# Nanobody edits against the FAS1 domain of CaO19.3004

The target was the FAS1 domain of the Candida albicans protein CaO19.3004.

Target sequence: NNLLQSILPQLSSISIFSSYIRQFASIDARTANPQKVMLIVAPDNDSLETKLSDLKPWEFPEQITPEQSEQEQDKTLKNNLLHFLNGHLINNFEENLVIDKSSTDAVTIISKLNNGKFLKIKQDQLSQKFSIRLLDSENWIDVETIKQVENGFVLIINDSL

Starting nanobody, numbered sequentially rather than by an antibody scheme: EVQLVESGGGVVQPGRSLRLSCAASGFKLSGYFMHWVRQAPGKGLEWIGNIFTPALIAYNPSLKSLVTISRDDSTNTLYLQMNSLRAEDTAIYYCARQLDWTRSPFNPGDFSWGKGTLVTVSS

Backbone model:
Amino acid sequence: NNLLQSILPQLSSISIFSSYIRQFASIDARTANPQKVMLIVAPDNDSLETKLSDLKPWEFPEQITPEQSEQEQDKTLKNNLLHFLNGHLINNFEENLVIDKSSTDAVTIISKLNNGKFLKIKQDQLSQKFSIRLLDSENWIDVETIKQVENGFVLIINDSL
Amino acid sequence: EVQLVESGGGVVQPGRSLRLSCAASGFKLSGYFMHWVRQAPGKGLEWIGNIFTPALIAYNPSLKSLVTISRDDSTNTLYLQMNSLRAEDTAIYYCARQLDWTRSPFNPGDFSWGKGTLVTVSS
């Protein structure tokens, strides 16, 4: 089967991001579900090191404190990582798409990330290149690679959302 | 065992419509980026368009008003509908499979190609 769960470990440039997904049973199970189409925006390994303002995905938004027990600290780090993943995943990609065909230069769709923010995905018709942008952001991010499988898509970027 | 077989070409009069088919075997079309490309006599390859998902289909802007790409997953077939054909649309039409989309410049060697189907637009 050509599913997200089987291909994610094979994509060496996003091996760190792929490992984050496997830490959450519900997300991992979704990547194996052939009945659901999922879109994954995957920062490459270098971007996870360089594009998060010297932080790891488990270090924000909530800070651990010395007063917390070890178990409380672990929960905070795991919640931070889940928060990061929800900003990069779309569980029901093809169900609620807004299609914008008003431009002759590009075709754009808008979809809702798991964290509730909206993501624009654009293909330039002259260059054929893909770019993404959060709806409320001013900055387009180039997509470097798209892997398409039976239950979804992996958009690899040299940045983070 | 990966095969792409185009069909539906032939001689057609100007102003008419034609629908080309690309039957795929050995893989599911829905798992790959699929393209239509044509080559007129004595010319280079001209990209017609691609399908990323049924919701996002992109076209060469110069051809956008004349062509429609669609995909039938139940029959594993890709289609190219062409309308208002002109003599300049005479070409061999290919469907092509791309495993992954990348930002790198186009390289025909990174695609699996069908053998093509000839469309001749002649009065």
């Amino acid at each position: 089967n050509n599913l997200l769960q089987s291909i994610l470990p094979q994509l060496s440039s996003i091996s760190i991001f792929s490992s984050y997904i496997r830490q959450f049973a519900s997300i991992d199970a979704r990547t194996a579900n052939p009945q659901k189409v999922m879109l994954i925006v995957a920062p490459d390994n270098d971007s996870l090191e360089t594009k998060l303002s010297d932080l790891k995905p488990w270090e924000f938004p909530e800070q651990i404190t010395p007063e917390q027990s070890e178990q409380e600290q672990d929960k905070t780090l795991k919640n931070n990582l889940l928060h990061f993943l929800n900003g990069h995943l779309i569980n029901n990609f093809e169900e609620n798409l807004v299609i914008d065909k008003s431009s002759t230069d590009a075709v754009t769709i808008i979809s809702k990330l798991n964290n509730g923010k909206f993501l624009k995905i654009k293909q330039d018709q002259l260059s054929q290149k893909f770019s993404i942008r959060l709806l409320d952001s001013e900055n387009w991010i180039d997509v470097e690679t798209i892997k398409q499988v039976e239950n979804g898509f992996v958009l690899i970027i040299n940045d983070s959302l | 065992e990966v095969q792409l077989v185009e069909s539906g070409g032939g001689v057609v009069q100007p102003g008419r419509s034609l629908r080309l088919s690309c039957a795929a075997s050995g893989f599911k079309l829905s798992g790959y980026f699929m393209h239509w490309v044509r080559q007129a006599p004595g010319k280079g390859l001209e990209w017609i368009g691609n399908i990323f998902t049924p919701a996002l289909i992109a076209y060469n802007p110069s051809l956008k008003s004349l062509v429609t790409i669609s995909r039938d997953d139940s029959t594993n077939t890709l289609y190219l509908q062409m309308n208002s054909l002109r003599a300049e649309d005479t070409a061999i039409y290919y469907c092509a499979r791309q495993l992954d989309w990348t930002r790198s410049p186009f390289n025909p060697g990174d695609f699996s190609w069908g053998k093509g189907t000839l469309v001749t637009v002649s009065s």

All structures and binding effects described here were computed, not measured.

## Mutant 1: P54Y+L56I+W101A

Once P54Y+L56I+W101A was made, the predicted interaction was severely undermined, and the starting design remained the current lead. In CDR3, W101 had lain against target K129, F130 and V143 through I146, while L56 in CDR2 had touched target I109, Q123 and F130. Binder P54 had only grazed the surface. The mutant had no reliable pose. Losing the large indole ring was a likely cause, although that edit was not isolated.

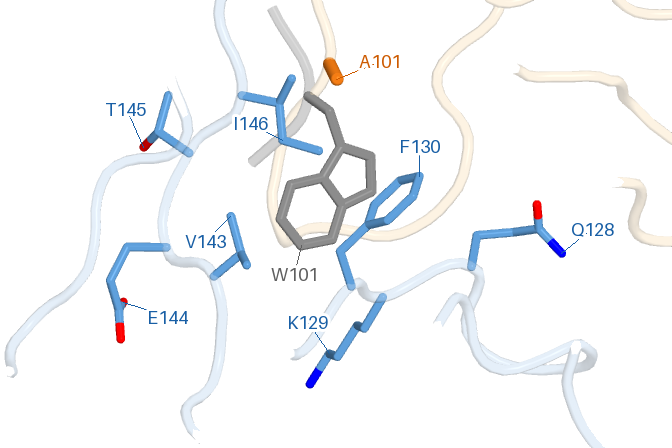
W101A beside target Q128, K129, F130 and V143 through I146, with the old side chain gray, the new one orange and target residues blue. These views use one predicted model apiece and draw its polar contacts as dashes; a bond that most other predictions lack is treated as absent in the text.

## Mutant 2: G31E+L56M

On this prediction, G31E+L56M made binding stronger, and both edits were carried forward. M56 kept leucine's partners and added target V107, I121 and K122, suggesting that a longer, flexible side chain fitted this largely hydrophobic strand surface. In CDR1, E31 rested on target V149 and E150, where glycine had offered little, though this brought two negative charges together. Binder W101 lost its hydrogen bond to the target Q128 backbone. Either edit could have supplied the gain.

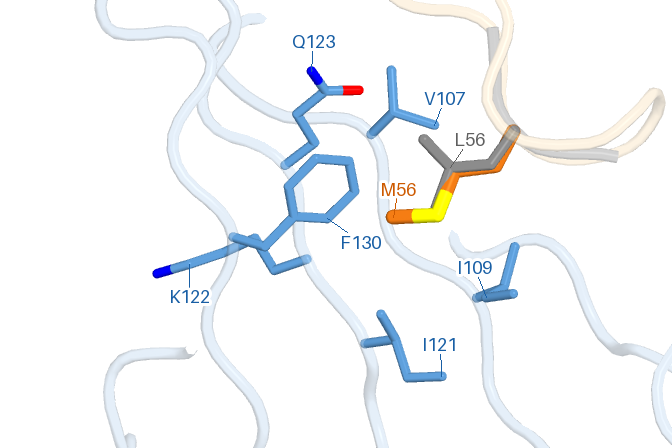
L56M among target V107, I109, I121, K122, Q123 and F130.

## Mutant 3: E31Q+H35N+F52W

The E31Q+H35N+F52W variant was compared with the current lead, and its predicted binding was judged worse. Q31 traded packing on target V149 and E150 for a hydrogen bond to target E94. In CDR2, W52 kept target F130 and F153 and reached F93 and Q148, but left I146. Binder position 35 made little contact either way. The K28 salt bridge to target E150 and hydrogen bonds from binder S30 and N50 disappeared, perhaps because the bulkier ring shifted the loops.

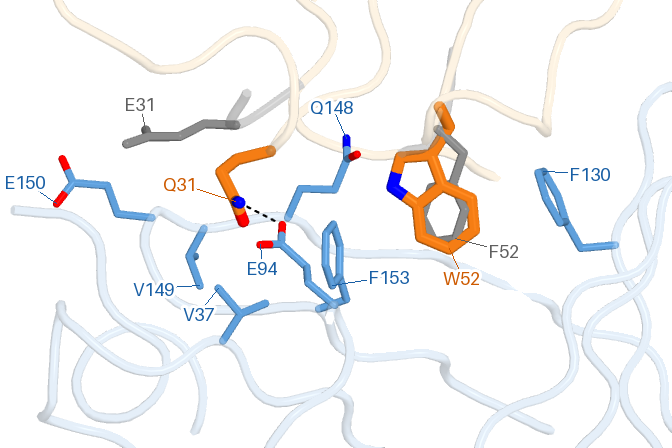
F52W and E31Q with target E94, F130, Q148, V149, E150 and F153.

## Mutant 4: E31W+F52M+W101A

Basically, E31W+F52M+W101A pushed predicted binding sharply downward. The edits put a bulky ring where E31 had met target V149 and E150, and removed the binder's aromatic rings at 52 and 101, both of which had covered target F130 and I146. No dependable pose emerged, plausibly because that hydrophobic patch lost so much of its cover.

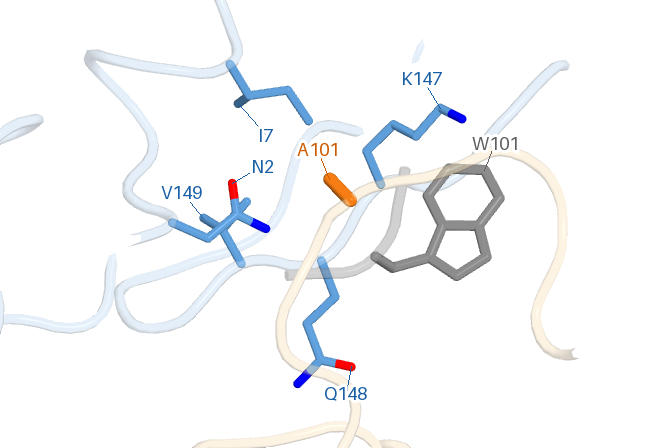
W101A, with the old binder laid onto the new pose, near target N2, I7, K147, Q148 and V149.

## Mutant 5: Y32Q+M56Y+R103K

Within the binder, the Y32Q+M56Y+R103K change greatly decreased predicted affinity. Y32 had only brushed target Q148, but M56 had fitted against target V107, I109 and I121. R103 in CDR3 had formed a salt bridge with target D142 and hydrogen bonds to the target backbone. A rigid tyrosine may have suited the methionine site poorly, but the mutant could not be placed with confidence, leaving the cause open.

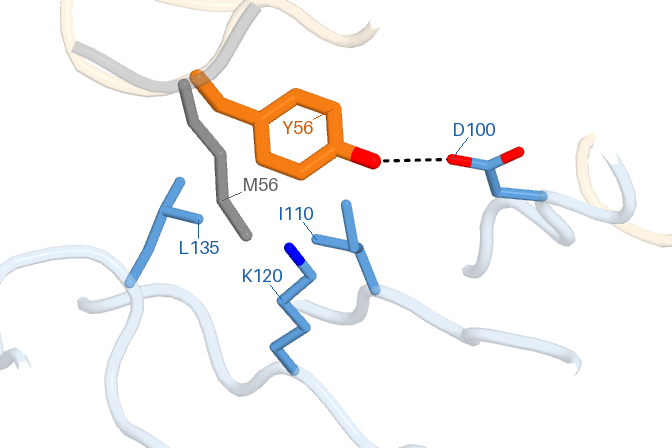
M56Y, with the old binder laid onto the new pose, near target D100, I110, K120 and L135.

## Mutant 6: E31T+F52Y

Once E31T+F52Y was made, the modelled interaction was badly weakened. F52 had sat among target F130, I146 and F153, where an added hydroxyl might have been costly to bury. Threonine also shortened the binder side chain that had reached target V149 and E150. With no trustworthy pose, the effects could not be separated.

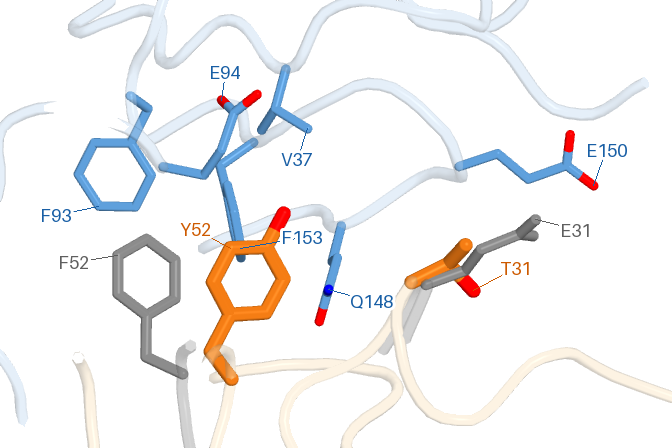
F52Y and E31T, with the old binder laid onto the new pose, near target F93, E94, Q148, E150 and F153.

## Mutant 7: F33I+W101Y+R103G

On this prediction, F33I+W101Y+R103G strengthened binding, and the mutant became the current lead. Y101 retained tryptophan's packing and its backbone pairing with target I146, and added a hydrogen bond to the target F130 backbone. G103 gave up arginine's hydrogen bonds and salt bridge, but also removed a positive charge beside target K129. In CDR1, I33 stayed on target F130, left I146 and made a backbone hydrogen bond to target Q148. The tyrosine hydroxyl and reduced repulsion may together have outweighed the losses.

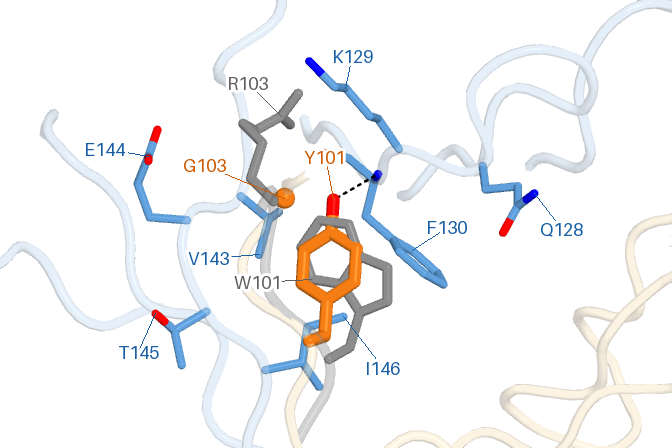
W101Y and R103G with target Q128, K129, F130 and V143 through I146.

## Mutant 8: E31G+Y101W

The E31G+Y101W variant was set against the current lead, and its computed binding came out worse. Both edits restored starting residues. G31 lost the packing on target V149, while W101 covered the same residues as tyrosine but lacked its hydrogen bond to the target F130 backbone. Hydrogen bonds from binder S30 and N50 also went, and new CDR1 packing on target Q148 and E150 apparently did not compensate.

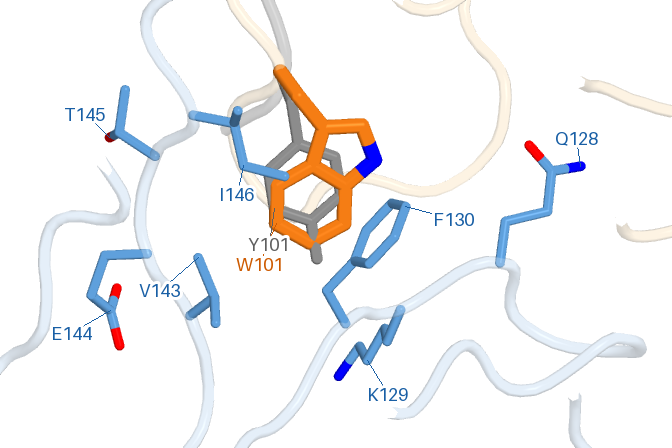
Y101W beside target K129, F130 and V143 through I146.

## Mutant 9: E31A+F52L

Basically, E31A+F52L left predicted binding about where it was, and the edits were not kept. L52 still touched target F130 and F153 but no longer I146 or Q148. A31 exchanged packing on target V149 for a backbone hydrogen bond to target Q148, while binder S30 and N50 lost their hydrogen bonds. A smaller nonpolar side chain thus seemed tolerable at binder position 52, at least alongside A31.

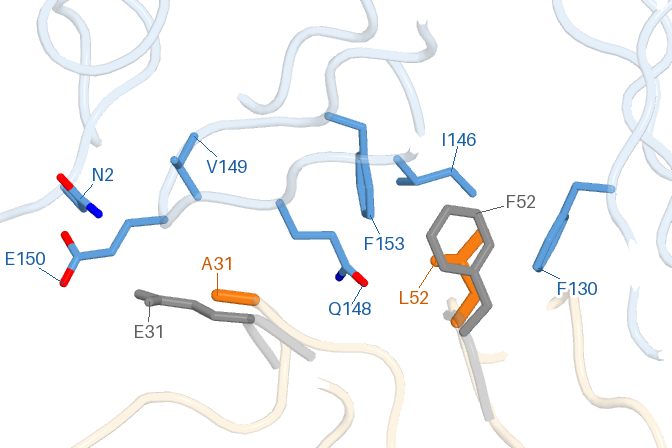
F52L and E31A with target F130, I146, Q148, V149 and F153.

## Mutant 10: F52W+M56K+I57Y

Within the binder, F52W+M56K+I57Y cut the expected affinity steeply. Lysine brought a charge to the position facing target V107, I109 and I121, and tryptophan enlarged the ring facing target F130 and F153. Binder I57 had made only glancing contact with target V107. No convincing pose was found, so charge burial and crowding remained possible explanations only.

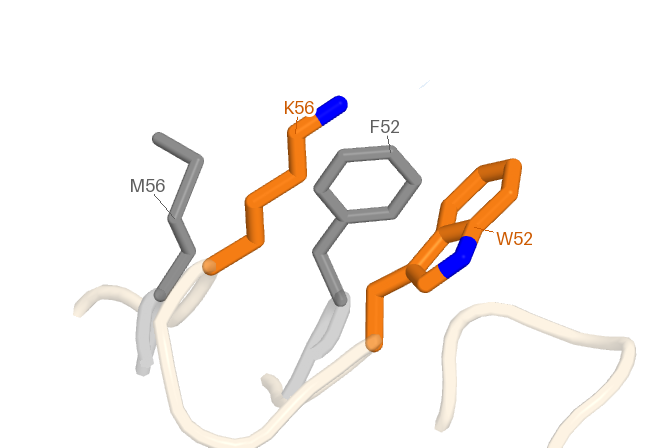
M56K and F52W, with the old binder laid onto the new pose and no target residue near enough to draw.

## Mutant 11: M56L+Y101W

Once M56L+Y101W was made, the predicted interaction became far weaker. L56 kept target V107, I109 and I121 and swapped K122 for Q123. W101 lost the hydrogen bond to the target F130 backbone and the packing on target E144 and T145. Binder E31, I33 and F52 also shed contacts. Together with mutant 8, this suggested a preference for tyrosine at 101, although neither mutant tested it alone.

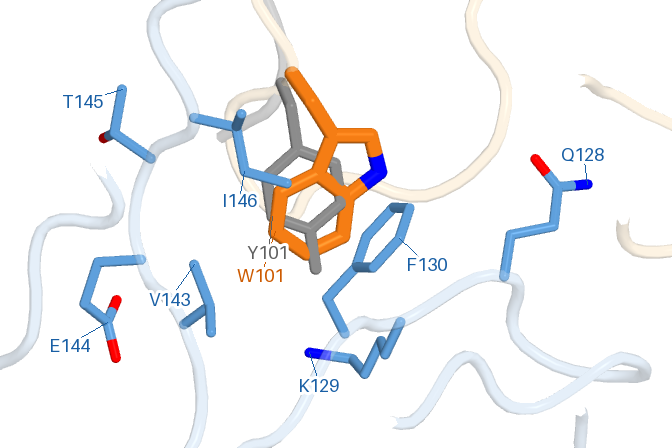
Y101W with target Q128, K129, F130 and V143 through I146.

## Mutant 12: Y32S+M56V+A58K

On this prediction, Y32S+M56V+A58K made binding much weaker. Valine may have been too short to span target V107, I109, I121 and K122 as methionine had, and lysine may have crowded the spot where A58 met target Q123. Binder Y32 had hardly been involved. The mutant's placement was too uncertain to check either idea.

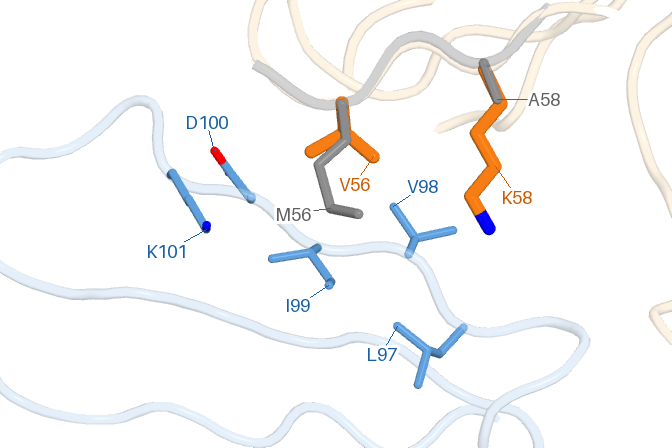
M56V and A58K, with the old binder laid onto the new pose, near target L97 through K101.

## Mutant 13: S30R+P105D+N107Q

The S30R+P105D+N107Q variant was weighed against the current lead, and its predicted binding was judged slightly better, so all three edits were kept. R30 preserved serine's backbone hydrogen bond to target Q148 and added a bond to the target E150 backbone. In CDR3, D105 formed a salt bridge with target K129, where proline had made no lasting contact, and the binder G103 backbone bonded to the same lysine. Binder position 107 stayed out of contact, and A58 left target Q123. The added polar bonds probably explained the small gain.

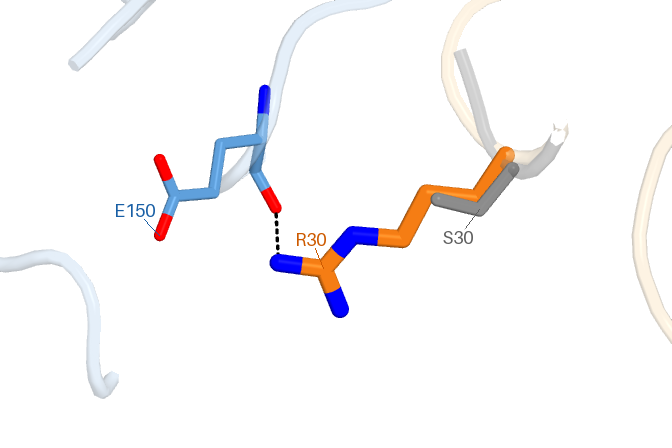
S30R beside target E150.

## Mutant 14: Y32N+M56L+D100E

Basically, Y32N+M56L+D100E moved predicted binding neither up nor down appreciably, and the current lead stood. E100 kept aspartate's salt bridge with target K147, N32 stayed marginal, and L56 again swapped target K122 for Q123. Binder K28 lost its salt bridge and Y101 its backbone pairing with target I146, while binder A55 gained target I99. The tolerance of leucine here suggested that M56L alone did not explain mutant 11.

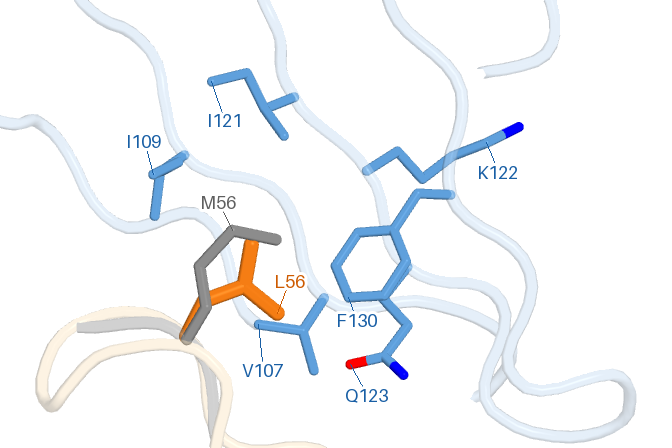
M56L among target V107, I109, I121, K122, Q123 and F130.

## Mutant 15: K28Y+M56D+Y101H

Within the binder, the K28Y+M56D+Y101H change lowered computed affinity drastically. It removed the charge that had paired with target E150, put a carboxylate at the position facing target V107, I109 and I121, and shortened the ring that had bonded to the target F130 backbone. Any of these could have contributed, and no reliable pose was available to distinguish them.

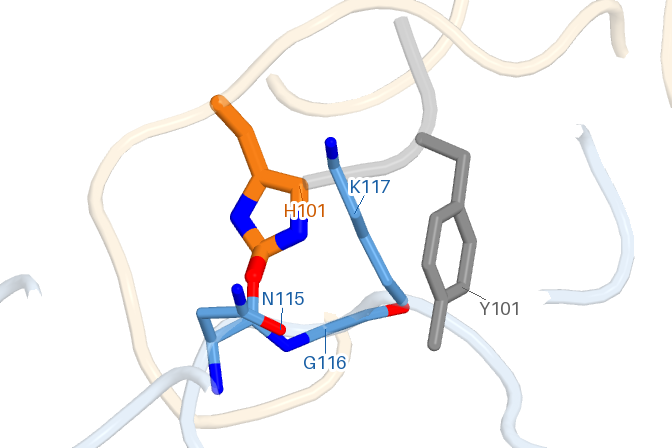
Y101H, with the old binder laid onto the new pose, near target N115, G116 and K117.

## What the target wanted from a binder

The best design was mutant 13, carrying S30R+G31E+F33I+L56M+W101Y+R103G+P105D+N107Q. It had a confidently modelled interface and was predicted to bind far better than the start.

Final sequence: EVQLVESGGGVVQPGRSLRLSCAASGFKLREYIMHWVRQAPGKGLEWIGNIFTPAMIAYNPSLKSLVTISRDDSTNTLYLQMNSLRAEDTAIYYCARQLDYTGSDFQPGDFSWGKGTLVTVSS

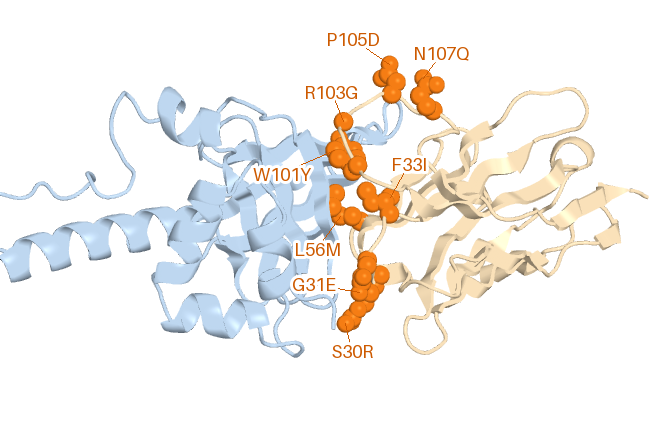
The whole final complex, with the target pale blue, the binder pale orange and side chains that differ from the start as orange spheres.

The predictions favored hydrophobic cover over target F130, I146 and F153. Binder position 101 did best with tyrosine, which combined broad packing with a hydrogen bond to the target backbone, and position 52 suited phenylalanine or leucine, with I33 alongside. Against target V107, I109 and I121, binder position 56 favored methionine, with leucine tolerated in some combinations.

Around this core, the favored design paired binder K28, D100 and D105 with target E150, K147 and K129, respectively, and held target Q148 through the CDR1 backbone. The predictions disfavored designs with alanine or histidine at binder position 101, tryptophan, tyrosine or methionine at 52, and charged, aromatic or beta-branched residues at 56, though each of these was tested only alongside other edits.